# A minibinder against molybdopterin synthase

The target is the molybdopterin synthase catalytic subunit from Pseudomonadota.

Target sequence: MRYVGVQQNDFDLAEEAGHLRGIGTNVGAICTFSGMVREFQQNVETDPVEELFLEHYPGMTEKCLAEIVDQAFDRWPLAGCRVIHRVGALKPGDQIVLVATASEHRQAAFESAQFIMDYLKTKAPFWKRQTGSSGSEWVEHRDSDEQAAERWQT

Starting binder sequence: NDEDDLKEFWEIIDVAKDINFLFEQAINYKQEQLQEIFHGKMIKAFEQWDNGKISQKQFKKQLKIIEKEYRKEARKNGFTPKSRKDQ

Backbone model:
Amino acid sequence: MRYVGVQQNDFDLAEEAGHLRGIGTNVGAICTFSGMVREFQQNVETDPVEELFLEHYPGMTEKCLAEIVDQAFDRWPLAGCRVIHRVGALKPGDQIVLVATASEHRQAAFESAQFIMDYLKTKAPFWKRQTGSSGSEWVEHRDSDEQAAERWQT
Amino acid sequence: NDEDDLKEFWEIIDVAKDINFLFEQAINYKQEQLQEIFHGKMIKAFEQWDNGKISQKQFKKQLKIIEKEYRKEARKNGFTPKSRKDQ
């Protein structure tokens, strides 16, 4: 099972993990990672919490995520994977991304989930549309994200 | 071949990210209007590729043209966005 979705609507973490449990009794491990929108560092005394608006390229972004998932299946003995990324208007505390992996043993589930997240952060063509007065929170991840992705290049 | 096609796909994604970086620098109404027009051009180019109307190589070329034209129009409006790879 390989599912990739880009959507505005929220998702249910337990429901998504349930799809992976339904694969069968050979699934001995499910790893889930969920990313949330963090509160921006700004002057909270004078500038309240702002909305993040994410854009993407319909079709192209999904193909990018699907290719990352396919590389994870080539590298680890996965039984299933579900990746959901939100776009549109998001606020601090909102769910933004889910990566869920299923495998017979835990190491493949952990490593593949981390691989998918590292490559998603560096390669997926999301971009922030300007809202309010603050800059993009996502830009400051570049150097650490590139270093994390580099460890999978061997 | 499949390996060359995949490499080119990732190069296309990288070009799209370069363009995303330009779009993120739009901070006023006029700049946002220009960005929206060129965002739409990107989406249309992808649809043509996905529907088989243009090759992957032609799609990459169109994205590079879109980037060049966006920079040209931005300069006409007194705006010179920085390149992602120069940061």

All structures and effects on binding described here were computed, and none has been tested by experiment.

## The binder's first helix

The first candidate substituted F to W at position 9, and predicted affinity was higher. Both rings lay against the target's helical residues K63 and C64, so the larger indole may have covered that patch better. Binder K17 and F23 also picked up packing with target T122 and Y57, respectively. This candidate became the reference, the design on which further substitutions were made and against which they were judged.

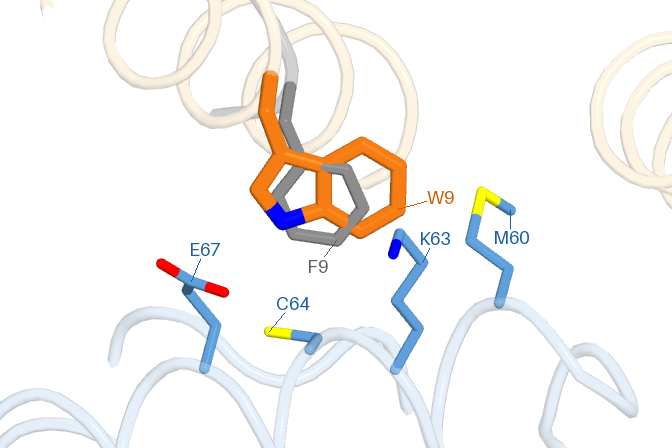
F to W at position 9 beside target M60, K63, C64 and E67, with the old side chain gray, the new one orange and target residues blue. Here and below, any dashes link polar atoms that lie close in one sampled model; only those that persist from model to model count as bonds in the text.

With I to F at position 19, predicted affinity decreased sharply. Either residue only grazed target Y57, so the direct contacts do not explain the drop. Binder N20 stopped packing against Y57 and binder K17 against target T122, hinting that the bulkier ring disturbed how the helix sat. The reference kept I19.

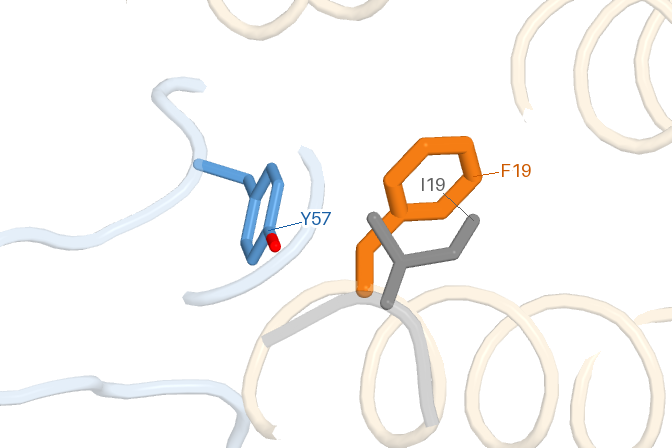
I to F at position 19, with target Y57.

Substituting K to S at position 17 was expected to hurt. The lysine had hydrogen-bonded to the backbone of target T122 and rested against T122 and K123. Serine made only glancing contact, probably because it was too short to reach, and K17 stayed.

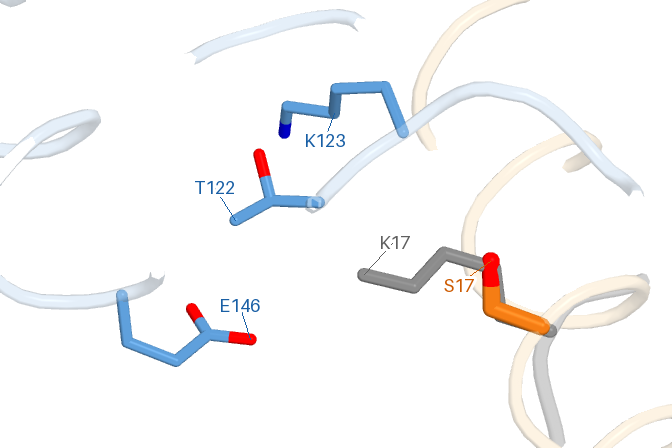
K to S at position 17, with target T122, K123 and E146.

## The first two helices and the loop between them

The next candidate combined H to F at position 39 with F to M at position 46, and its predicted affinity was lower. In the binder's second helix, F39 gave up the histidine's hydrogen bond to the backbone of target H56, but kept target Y57 and W127 and added E55. Binder M46 touched target Y57 and M60, losing the old ring's contacts with G59 and K63. Either loss could have mattered, and neither substitution was kept.

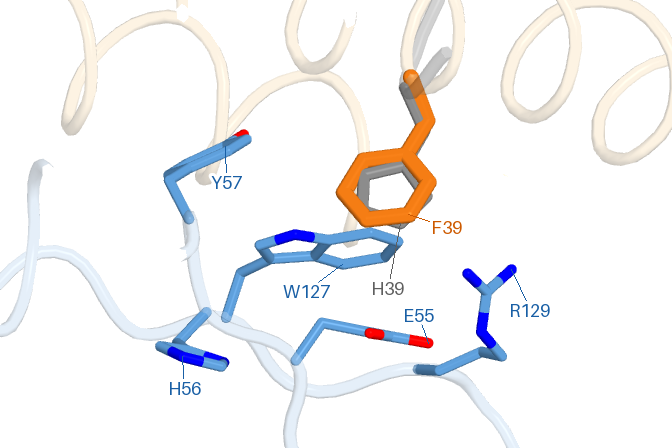
H to F at position 39 near target E55, H56, Y57 and W127, with the old binder overlaid on the new pose.

Predicted affinity was much lower with F to G at position 23 and Q to Y at position 35. Binder Y35 formed hydrogen bonds to target E55 and W127, where glutamine had scarcely reached W127. Glycine, however, removed the ring that had lain against target Y57 and W127, and it tends to destabilize helices. That loss plausibly outweighed the new bonds, although the two effects were not separated. The reference was unchanged.

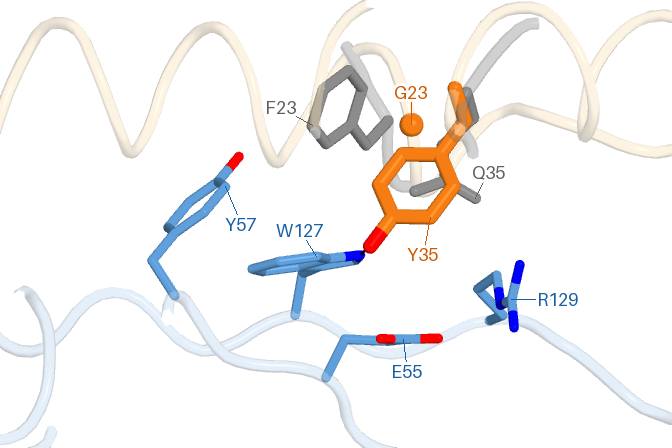
F to G at position 23 and Q to Y at position 35, with target E55, Y57, W127 and R129.

Together, L to R at position 6 and F to I at position 21 left predicted affinity about the same. Binder L6 had only brushed target E67, and arginine formed no lasting salt bridge despite its opposite charge. Position 21 had no stable target contact before or after. Both sites appeared peripheral, and the pair was not adopted.

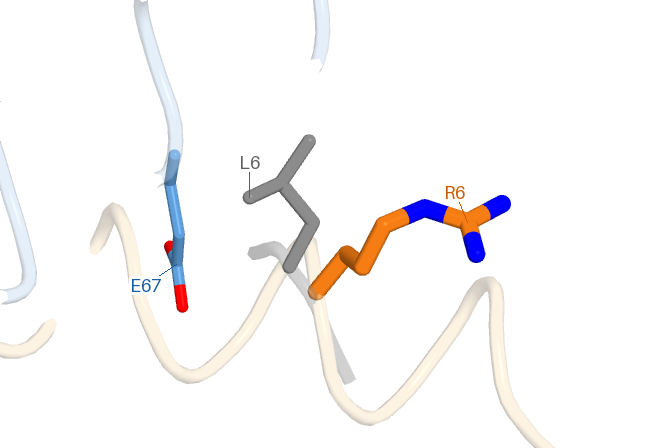
L to R at position 6, with target E67.

Predicted affinity increased with N to F at position 20 and Q to R at position 35. Asparagine had hydrogen-bonded to target Y57 and the backbone of F126. Phenylalanine traded those bonds for broad packing against target H56, Y57, P125, F126 and W127, a ring-rich surface that should suit a hydrophobic side chain. Binder R35 lay against W127, though it also came near the like charge of target R129. Neither substitution could be credited alone, and both entered the new reference.

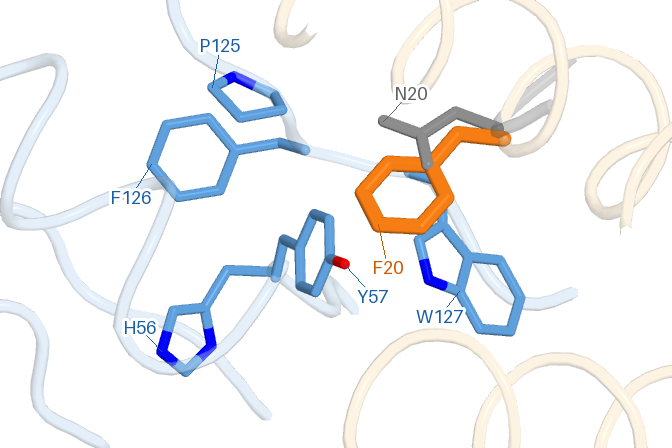
N to F at position 20, with target H56, Y57, P125, F126 and W127.

A to G at position 26 was expected to hurt considerably. Neither version of this binder loop residue held a contact with the target, yet binder F20 lost target H56, P125 and F126. A more flexible loop may have positioned the helices less well, which a new salt bridge from binder R35 to target E55 apparently could not offset. A26 was retained.

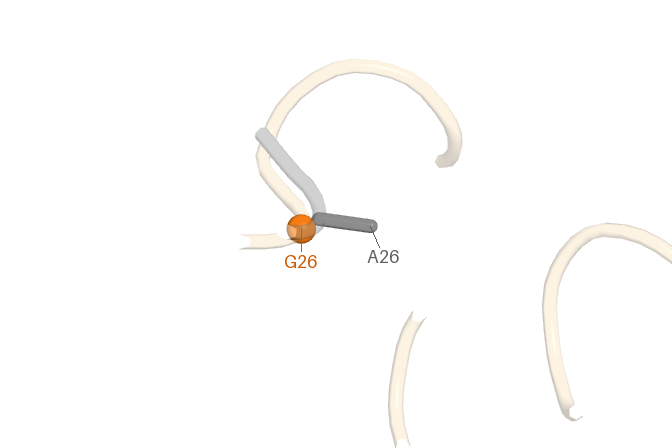
A to G at position 26, with the old binder overlaid on the new pose and no target residue near enough to draw.

Pairing F to L at position 20 with E to R at position 24 gave a large decrease in predicted affinity. Binder L20 kept target H56, P125 and W127 but lost Y57 and F126. Binder E24 had packed against target K128 and hydrogen-bonded to its backbone, whereas R24 touched only W127. A positive charge may also be unwelcome beside that lysine. The candidate was set aside.

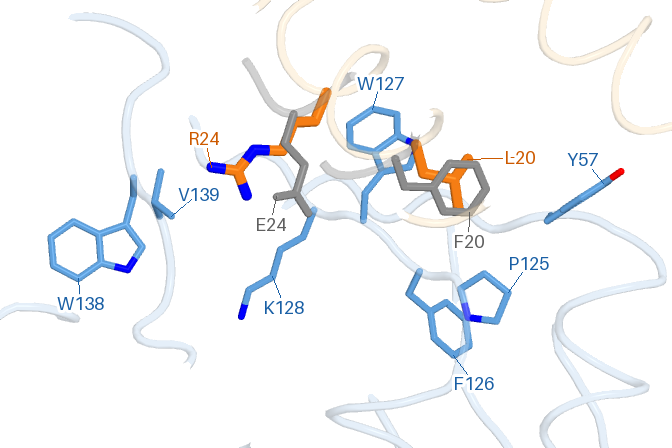
F to L at position 20 and E to R at position 24, with target residues including Y57, P125, F126, W127 and K128.

When K to R at position 17 accompanied F to L at position 20, predicted affinity was essentially unchanged. Arginine preserved the lysine's hydrogen bond to the backbone of target T122 and its packing against K123 and P125. Leucine kept only target P125 and W127. Its tolerance here suggested that the substitution at position 24 was the main problem in the preceding candidate. The reference retained K17 and F20.

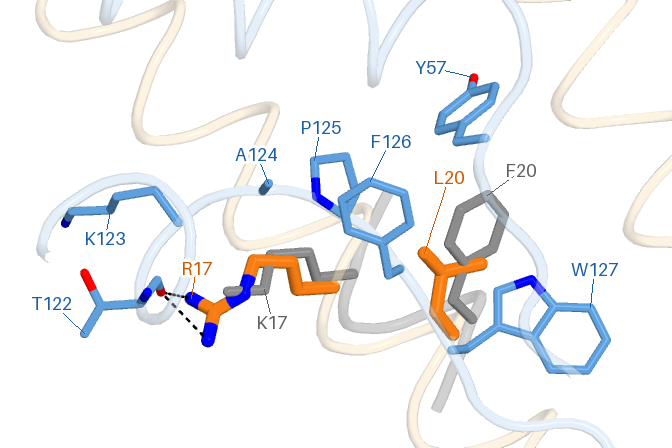
K to R at position 17 and F to L at position 20, with target Y57 and T122 through W127.

## The second and third helices

A candidate carrying H to L at position 39 and F to V at position 59 had far lower predicted affinity. Binder L39 lost the hydrogen bond to the backbone of target H56 and only skimmed W127 and R129. In the third helix, V59 no longer reached target M60. Both sites thus lost packing, so the cost could not be assigned to one, and both substitutions were dropped.

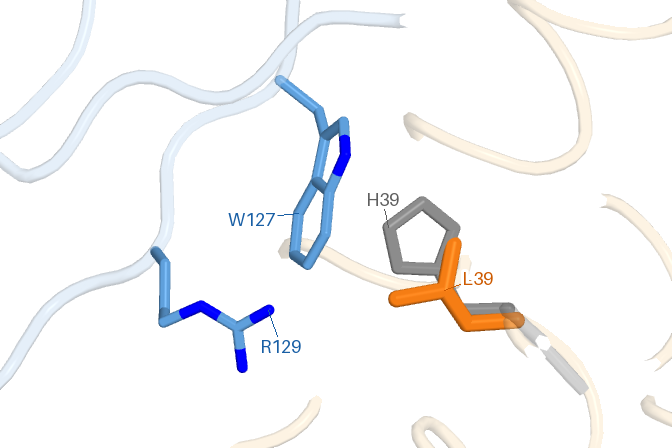
H to L at position 39 near target W127 and R129, with the old binder overlaid on the new pose.

Predicted affinity also fell steeply with D to S at position 50 and F to V at position 59. This candidate could not be placed reliably on the target, so its contacts were unknown. In the reference, which was kept, binder D50 formed a salt bridge with target K63 that neutral serine could not reproduce. Valine at position 59 was shared with the previous candidate, making it a suspect, though it was never tried alone.

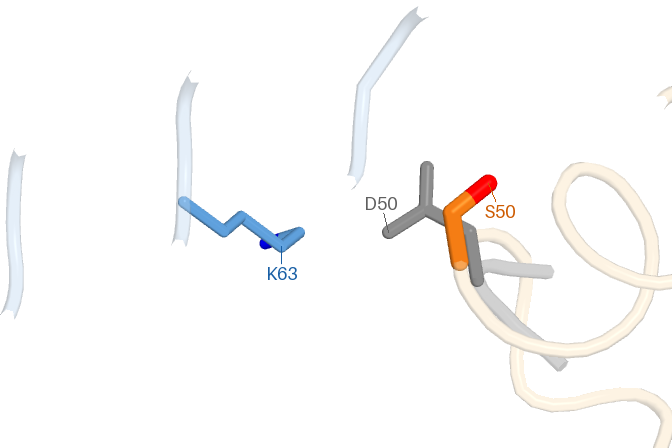
D to S at position 50 near target K63, with the candidate overlaid on the reference pose.

## The first helix and its partners in the second

On its own, K to R at position 17 made no appreciable difference to predicted affinity. The hydrogen bond to the backbone of target T122 persisted, as did packing against K123 and P125. Given the earlier serine result, a long side chain able to donate a hydrogen bond seemed to be what counted. The reference kept lysine.

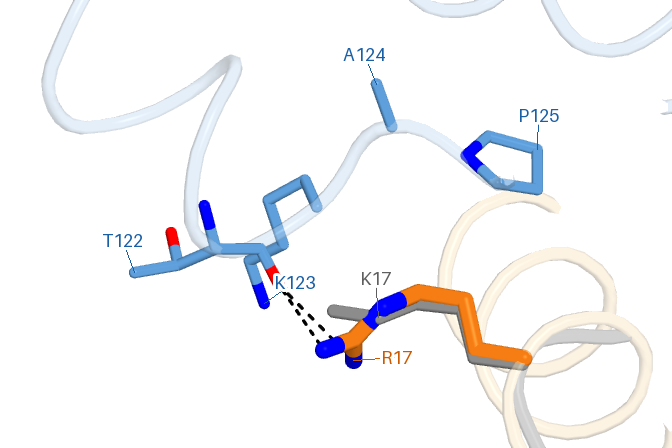
K to R at position 17 near target T122, K123, A124 and P125, with the old binder overlaid on the new pose.

The combination of A to D at position 16 and E to P at position 36 was expected to hurt badly. Binder A16 had sat against target Y57, and binder E36 had formed a salt bridge with target R129. Both contacts vanished and the binder shifted on the target. Burying a carboxylate is costly and proline disrupts helices, so either could have been responsible. Neither was carried forward.

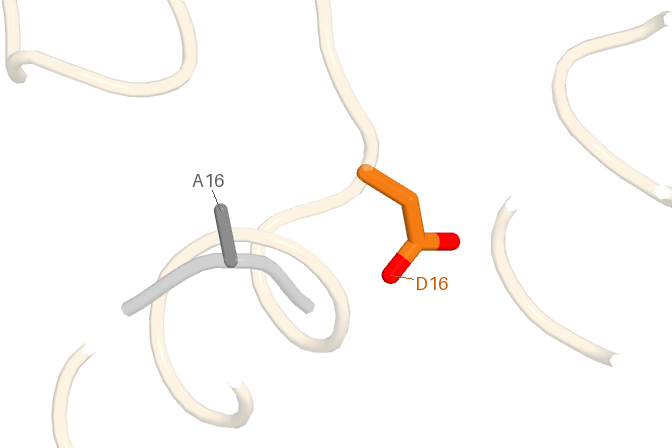
A to D at position 16, with the old binder overlaid on the new pose and no target residue near enough to draw.

Predicted affinity held roughly steady with A to S at position 16. Serine, nearly as small as alanine, still packed against target Y57, although binder L63 lost its contact with that ring. The site seemed to accept a small polar group, but A16 remained in the reference.

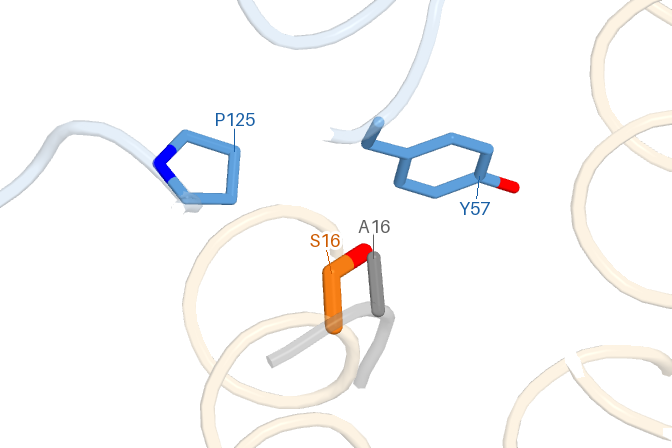
A to S at position 16, with target Y57 and P125.

With L to S at position 6 and A to H at position 16, predicted affinity was far lower. Binder S6 lost target E67 and only grazed Q71. Binder H16 reached target Y57 and M60, but binder I13 lost M60 and P125, and binder W10 lost target C64. Since position 6 had tolerated arginine, crowding by histidine was the likelier, though unproven, cause. The reference stood.

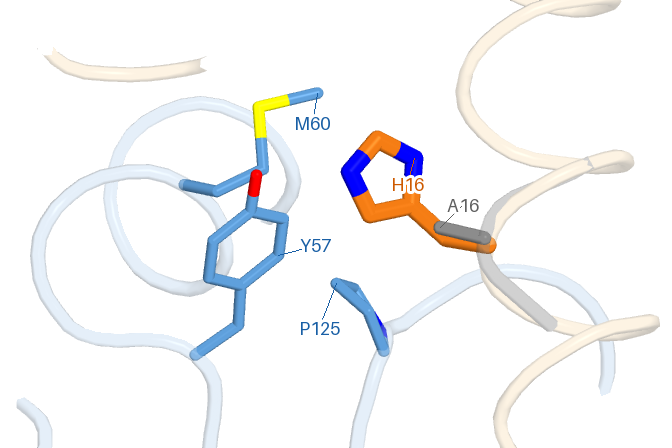
A to H at position 16, with target Y57, M60 and P125.

Substituting W to F at position 9 and H to F at position 39 increased predicted affinity. Binder F9 touched target C64 and E67 as well as the tryptophan's M60 and K63. Binder F39 again lost the hydrogen bond to target H56, but packed against E55, P58 and W127. Each substitution ran against an earlier result: tryptophan had been favored at position 9 before F20 and R35 arrived, and F39 had fared worse alongside M46. Context probably mattered, and the gain could not be divided between the two. Both were kept.

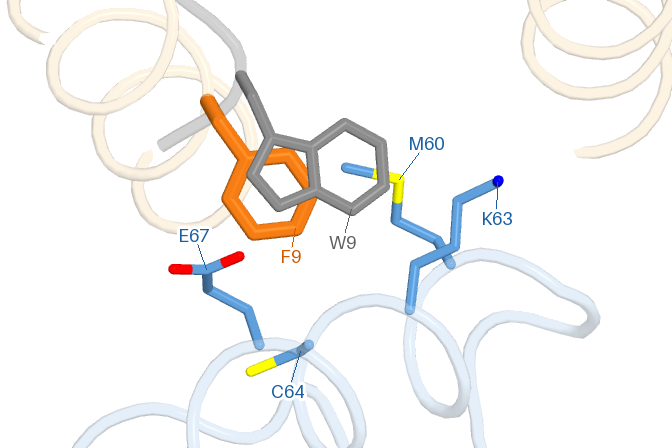
W to F at position 9, with target M60, K63, C64 and E67.

## The whole interface

That last candidate was the best overall, with a confidently modeled interface and much higher predicted affinity than the starting binder. Position 9 had returned to phenylalanine, leaving F20, R35 and F39 as the net changes.

Final binder sequence: NDEDDLKEFWEIIDVAKDIFFLFEQAINYKQEQLREIFFGKMIKAFEQWDNGKISQKQFKKQLKIIEKEYRKEARKNGFTPKSRKDQ

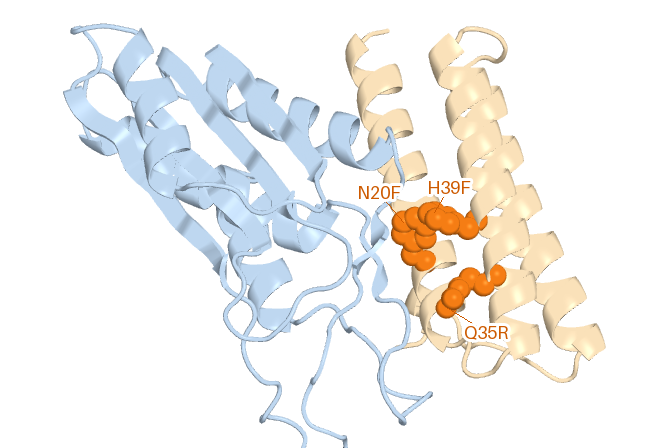
The final complex, with the target pale blue, the binder pale orange and side chains that differ from the start as orange spheres.

The predictions favor hydrophobic coverage of two adjoining target surfaces. Around target Y57, P125 and W127, the best arrangement had phenylalanines at binder positions 20, 23 and 39, with leucine tolerated at 20, and arginine at 35 against W127. Along target M60, K63 and C64, it had an aromatic ring at binder position 9, supported by W10, I13, F46, W49 and F59.

Around this core, the models favor lysine or arginine at binder position 17 to reach the backbone of target T122, and glutamate at 24 beside target K128. Binder E36 and D50 paired with target R129 and K63, although their individual worth was not isolated. Position 16 appears to need a small residue, alanine or serine, against target Y57.

The clearest things to avoid, by these predictions, are phenylalanine at binder position 19, glycine at 26 and a short side chain at 17. Paired substitutions also caution against shrinking F23, F46 or F59, reversing the charge at 24, putting leucine at 39 or proline at 36, and placing bulk or negative charge at 16.